A tyrosine in a surface loop marked this site on the target, the 30S ribosomal protein S24e from a DPANN archaeon. A strand and a helix of the starting minibinder met over its ring, and that strand also paired with one of the target's own. All structures and outcomes here were computed predictions, untested by experiment.

Target: MTHKKGDKVFILSEDLSLEIIVSGIHNIGDRKEVELRVKTGEGDKERIETYALNYFGAEARITENVLVGLYTSPSGVDYHVGSNGVSLTYTAPRKYLILREKLYDKIMLERKLSHEKNL

Starting binder: NRRARETVRAFEREAKRRGVPGLSVEAVVEDGEFEGLWLSYPLKADPDMVRTPNIPGSRSADEVVDEAILAIQNN

This is the structural model for those sequences.
């Protein structure tokens, strides 16, 4: 997925909730320097860490099991994603859900409404 | 979206023809525009891990499909 500054991706499992925010996109010639803000945990245990992706093939290890990197074309041909966008690649356990913000918001609303119905 | 459906079908045909097992592919459409293919495939080194690139759809359908297949083959 092509992301813009401010876009969020959520990575979820039963024990893990990650919020990945594209906090900055900087164009340096033909290359991009991308900043990520990653929120892990909830409540009093919430942590926020910042990562930089600033070269081809750059990857950040967000947790022990989760990597995020700049998309690298296997053909070696540059492709246009626009000056305000970046393409990211996520690597995570198959059992994790990787959700765009719109789908995450929908799922959280559905859970809230289901919980209220059970009252 | 017609272009999104045709691109996914072209990917599935080409993957079958080349013997590259398709795993998961979705067309990404935003504001009625085809943005690209969202792939998800297991790593060869660790099949319990998946890699999820997005292949931008700004190129021709043939180029998008070729890029997607190469990403899976070079996994």
């Amino acid at each position: 997925m092509t992301h813009k500054k401010g876009d969020k991706v959520f990575i979820l499992s039963e024990d893990l909730s990650l919020e990945i925010i594209v906090s900055g996109i900087h164009n340096i010639g033909d290359r991009k320097e991308v900043e990520l803000r990653v929120k892990t945990g909830e409540g009093d245990k919430e942590r926020i860490e910042t990562y930089a992706l600033n070269y081809f093939g750059a990857e950040a290890r967000i947790t022990e099991n989760v990597l995020v990197g700049l998309y690298t074309s296997p053909s070696g041909v540059d492709y246009h994603v626009g000056s305000n966008g970046v393409s990211l690649t996520y690597t995570a356990p198959r059992k994790y859900l990787i959700l765009r913000e719109k789908l995450y918001d929908k799922i959280m609303l559905e859970r809230k409404l289901s919980h209220e119905k059970n009252l | 979206n017609r272009r999104a459906r045709e691109t996914v079908r072209a990917f599935e045909r080409e993957a079958k023809r080349r013997g590259v097992p398709g795993l998961s592919v979705e067309a990404v459409v935003e504001d009625g525009e085809f943005e690209g293919l969202w792939l998800s495939y297991p790593l060869k080194a660790d099949p319990d891990m998946v890699r999820t690139p997005n292949i931008p759809g700004s190129r021709s359908a043939d180029e998008v499909v070729d890029e997607a297949i190469l990403a899976i083959q070079n996994n």

## Variant 1: position 71

Valine went in place of the binder's Ala71, a helix residue that only grazed target Pro74. All told, the variant was predicted to bind more strongly, and it became the working design. Valine packed against target Tyr71 and Pro74, its branched side chain probably filling space that alanine left open.

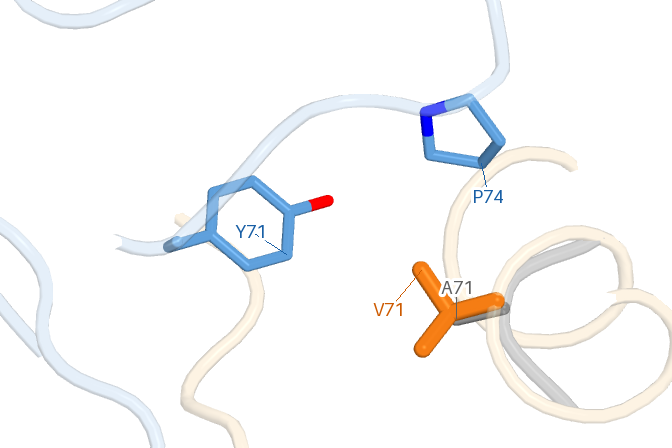
Valine in place of Ala71 beside target Tyr71 and Pro74, with the old side chain gray, the new one orange and target residues blue. In every panel, a dashed line is a polar contact in that particular model; the description keeps to bonds found in a majority of the models.

## Variant 2: position 67

Arginine went in place of Glu67, on the same helix, which hydrogen-bonded to target Tyr71, Ser73 and Ser75. Against the working design, the prediction came out worse. Arginine found no lasting partner, and binder Pro53 and Ile55 lost contact with Tyr71. Those hydroxyls likely needed an acceptor, which arginine could not supply.

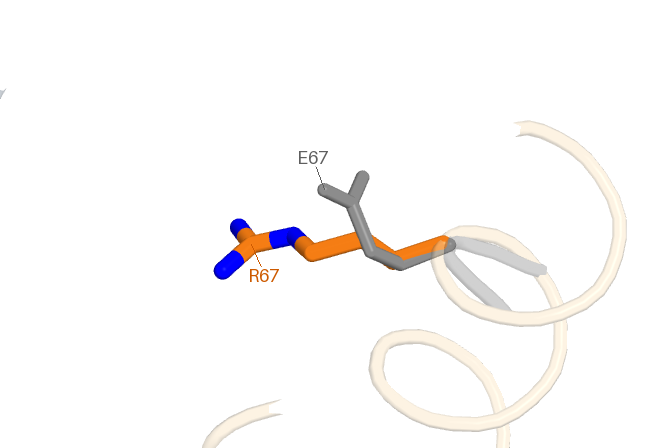
Arginine in place of Glu67, with the old binder laid onto the new pose.

## Variant 3: position 52

Valine went in place of Thr52, in the pairing strand, which hydrogen-bonded to the backbone of target Tyr90. There was reason to expect stronger binding, and the substitution was kept. Valine preserved the backbone pairing and reached target Ile98, suggesting that nonpolar surroundings preferred a methyl to a hydroxyl.

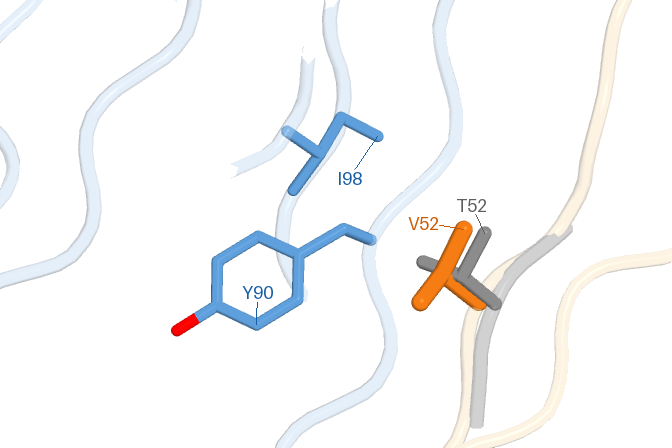
Valine in place of Thr52, with target Tyr90 and Ile98.

## Variant 4: position 55

Glutamate went in place of Ile55, a strand residue resting on target Tyr71. The result was a far worse predicted binder. The complex could not be modelled with confidence, perhaps because a charge had replaced the ring's hydrophobic cover.

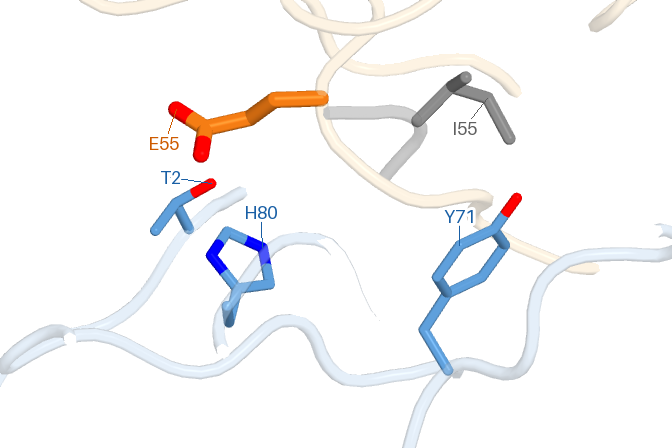
Glutamate in place of Ile55, laid onto the earlier pose near target Thr2, Tyr71 and His80.

## Variant 5: positions 35 and 59

Aspartate went in place of strand residue Glu35, which brushed target Thr2, and leucine in place of loop residue Arg59, which packed against and hydrogen-bonded to target Tyr79. Predicted binding afterward was stronger, and both were carried forward. Asp35 paired its backbone with target Met1 and hydrogen-bonded to Thr2, while Leu59 still lay against Tyr79. The shorter acid may have fitted the target's N-terminus better, but neither substitution was tried alone.

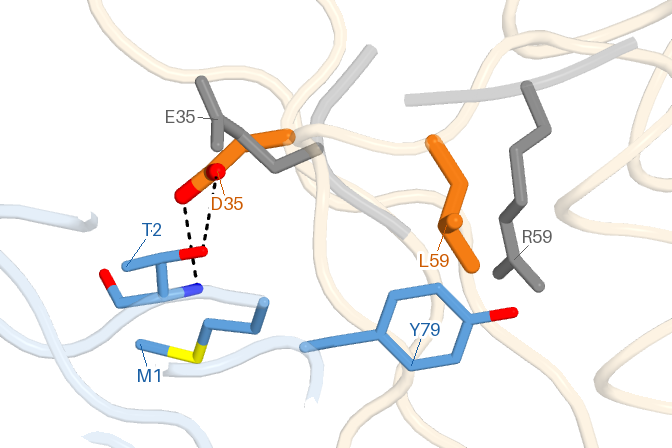
Aspartate in place of Glu35 and leucine in place of Arg59, with target Met1, Thr2 and Tyr79.

## Variant 6: position 35

Glycine went in place of Asp35, which held target Met1 and Thr2. On balance, this variant was predicted to bind more weakly. Only the backbone bond to Met1 survived, so the aspartate's packing and its bonds to Thr2 had probably contributed.

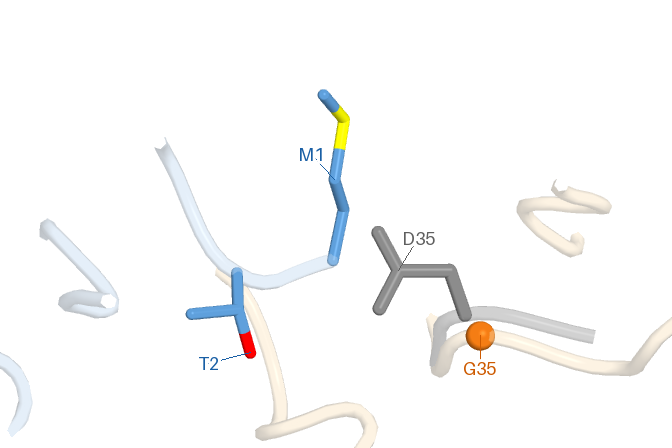
Glycine in place of Asp35, with target Met1 and Thr2.

## Variant 7: positions 35 and 51

Glycine again went in place of Asp35, the partner of target Met1 and Thr2, now with leucine in place of Arg51, a strand residue lying on target Thr89. The prediction fell far below the working design. Gly35 scarcely reached either partner, while Leu51 still packed on Thr89. The drop exceeded that for glycine alone, suggesting an added cost from leucine, though its contacts did not show why.

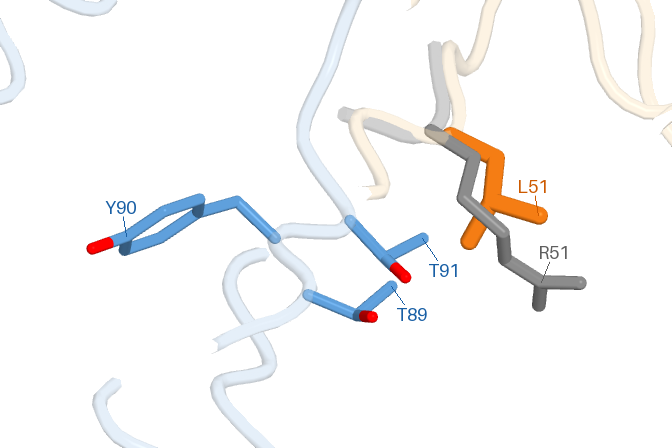
Leucine in place of Arg51, with target Thr89, Tyr90 and Thr91.

## Variant 8: position 47

Isoleucine went in place of Pro47, a loop residue in only faint contact with target Arg94. There was reason to expect much weaker binding. No reliable pose emerged. So slight a contact could not explain this; proline may have shaped the loop leading into the pairing strand.

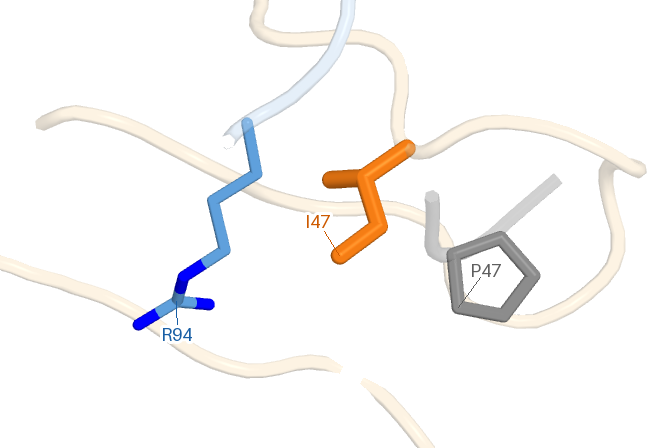
Isoleucine in place of Pro47, with target Arg94.

## Variant 9: position 28

Methionine went in place of Val28, a first-strand residue packed against target Met1. This brought no real change in predicted binding, and valine stayed. Methionine also reached target Arg100, but binder Ile55 lost its backbone bond to Met1, possibly cancelling the gain.

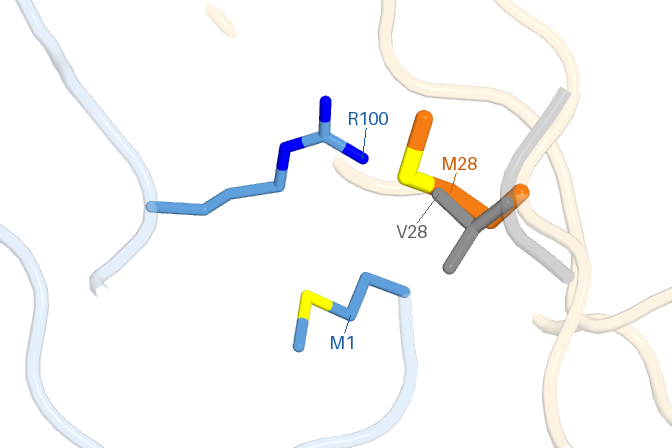
Methionine in place of Val28, with target Met1 and Arg100.

## Variant 10: position 53

Lysine went in place of Pro53, which leaned on target Tyr71 from the pairing strand. Modelled binding was about the same, so proline remained. Lysine kept that contact, touched target Thr89 and hydrogen-bonded to the backbone of target Thr72. Its greater flexibility may have offset these additions.

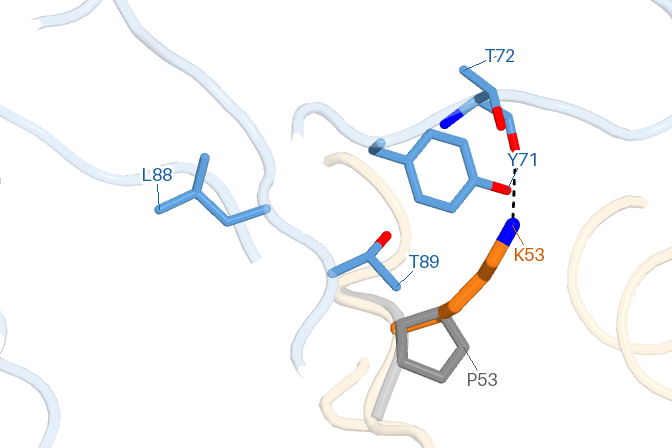
Lysine in place of Pro53, with target Tyr71, Thr72, Leu88 and Thr89.

## Variant 11: position 54

Alanine went in place of Asn54, a strand residue that packed on target Met1 and Leu88 and hydrogen-bonded to the latter's backbone. All told, the variant was predicted to bind no differently and was set aside. Alanine retained the Met1 contact and the backbone pairing, suggesting that the amide was dispensable.

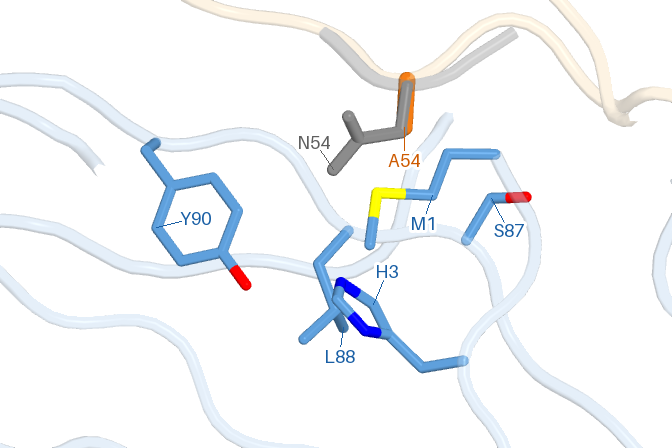
Alanine in place of Asn54, with target Met1, His3, Ser87, Leu88 and Tyr90.

## Variant 12: position 26

Lysine went in place of Glu26, a first-strand residue salt-bridged to target Arg100. Compared with the working design, predicted binding was worse. Lysine made no stable contact, and binder Asp35 and Ile55 lost their backbone bonds to target Met1. The charge reversal had probably turned attraction into repulsion.

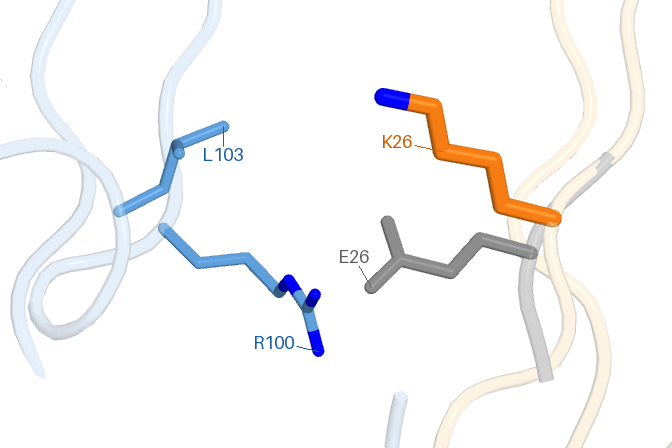
Lysine in place of Glu26, with target Arg100 and Leu103.

## Variant 13: position 42

Tryptophan went in place of Pro42, a second-strand residue touching target Arg94. There was reason to expect tighter binding, and this became the working design. Tryptophan also packed on Arg94, while binder Pro47 gained a backbone bond to that arginine and binder Leu37 gained one to target Met1. The broad indole plausibly offered a cation–π surface.

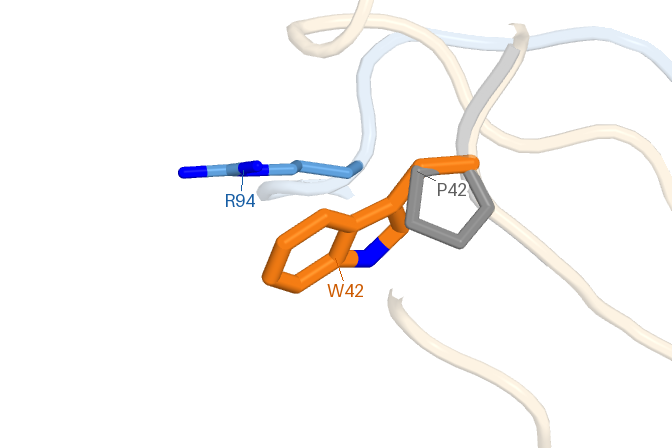
Tryptophan in place of Pro42, with target Arg94.

## Variant 14: position 59

Lysine went in place of Leu59, the loop residue against target Tyr79. The substitution left predicted binding essentially unchanged and was not kept. Lysine had no persistent contact, so packing on Tyr79 seemed to matter little.

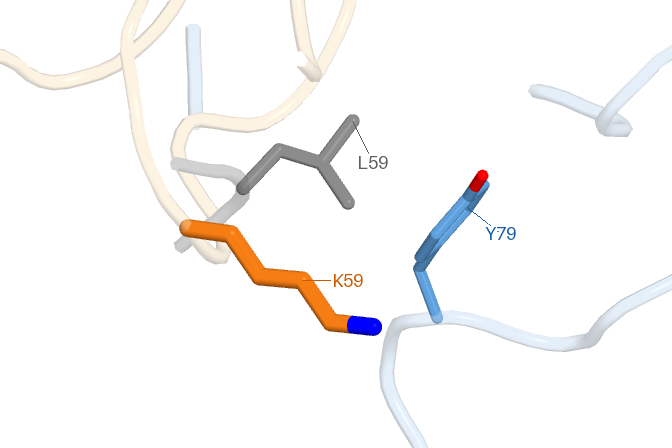
Lysine in place of Leu59, with target Tyr79.

## Variant 15: positions 48 and 52

Glutamate went in place of loop residue Asp48, backbone-bonded to target Arg94, and alanine in place of Val52, which paired with and packed on target Tyr90. Computed binding was much the same, and neither was adopted. Both backbone bonds held; Glu48 added a salt bridge to Arg94, while Ala52 lost the side-chain packing. The effects may have cancelled, or both may have been small.

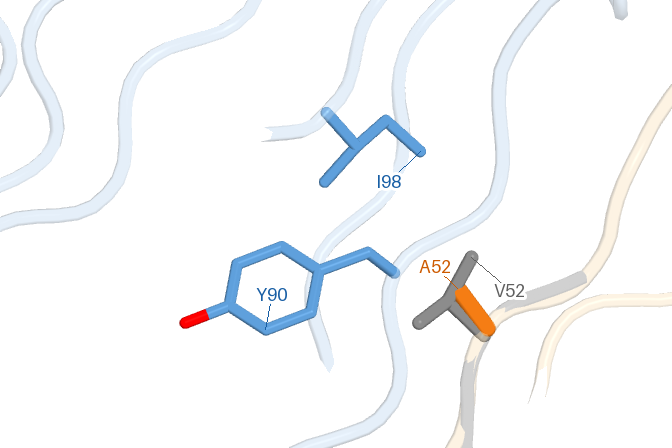
Alanine in place of Val52, with target Tyr90 and Ile98.

## Variant 16: position 42

Methionine went in place of Trp42, which lay against target Arg94. Overall, the variant was predicted to bind more weakly. Methionine still touched Arg94, but the backbone bonds from binder Leu37 and Pro47 disappeared. As with proline, contact alone seemed a poor substitute for an aromatic face.

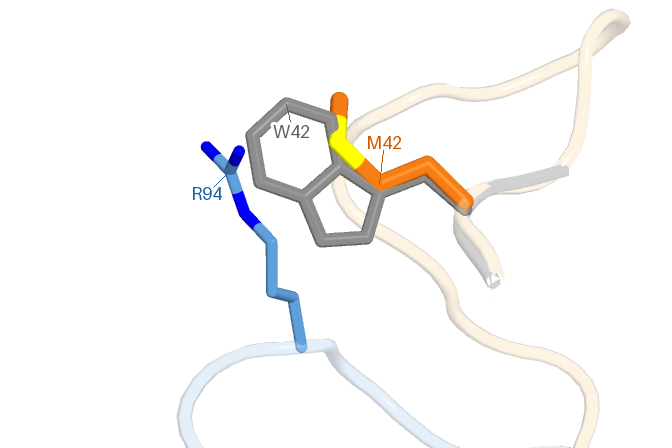
Methionine in place of Trp42, with target Arg94.

## The design and its site

Variant 13 was the best overall, carrying Asp35, Trp42, Val52, Leu59 and Val71. Its interface was modelled with confidence, and its predicted binding was far stronger than the starting binder's.

Final binder: NRRARETVRAFEREAKRRGVPGLSVEAVVEDGEFDGLWLSYWLKADPDMVRVPNIPGSLSADEVVDEAILVIQNN

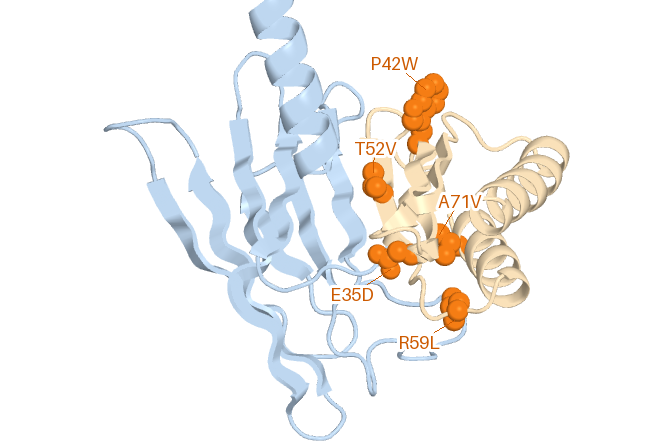
The final complex, with the target pale blue, the binder pale orange and side chains that differ from the start as orange spheres.

The predictions favored a binder whose backbone paired with target Leu88, Tyr90, Ala92 and Arg94 and also held target Met1. Around target Tyr71 and Pro74, they favored branched hydrophobic residues at binder positions 55 and 71, with glutamate at 67 to accept hydrogen bonds. Elsewhere they preferred valine over threonine at 52, tryptophan at 42 against target Arg94, aspartate at 35 beside target Thr2, and glutamate at 26 facing target Arg100. Binder Trp38, never varied, packed across target Met1, Tyr90 and Ile98.

Binder positions 28, 53, 54 and 59 tolerated the alternatives tried. The predictions argued against a negative charge at 55, a positive charge at 26 or 67, glycine at 35, methionine at 42, isoleucine in place of Pro47 and, less certainly, leucine in place of Arg51.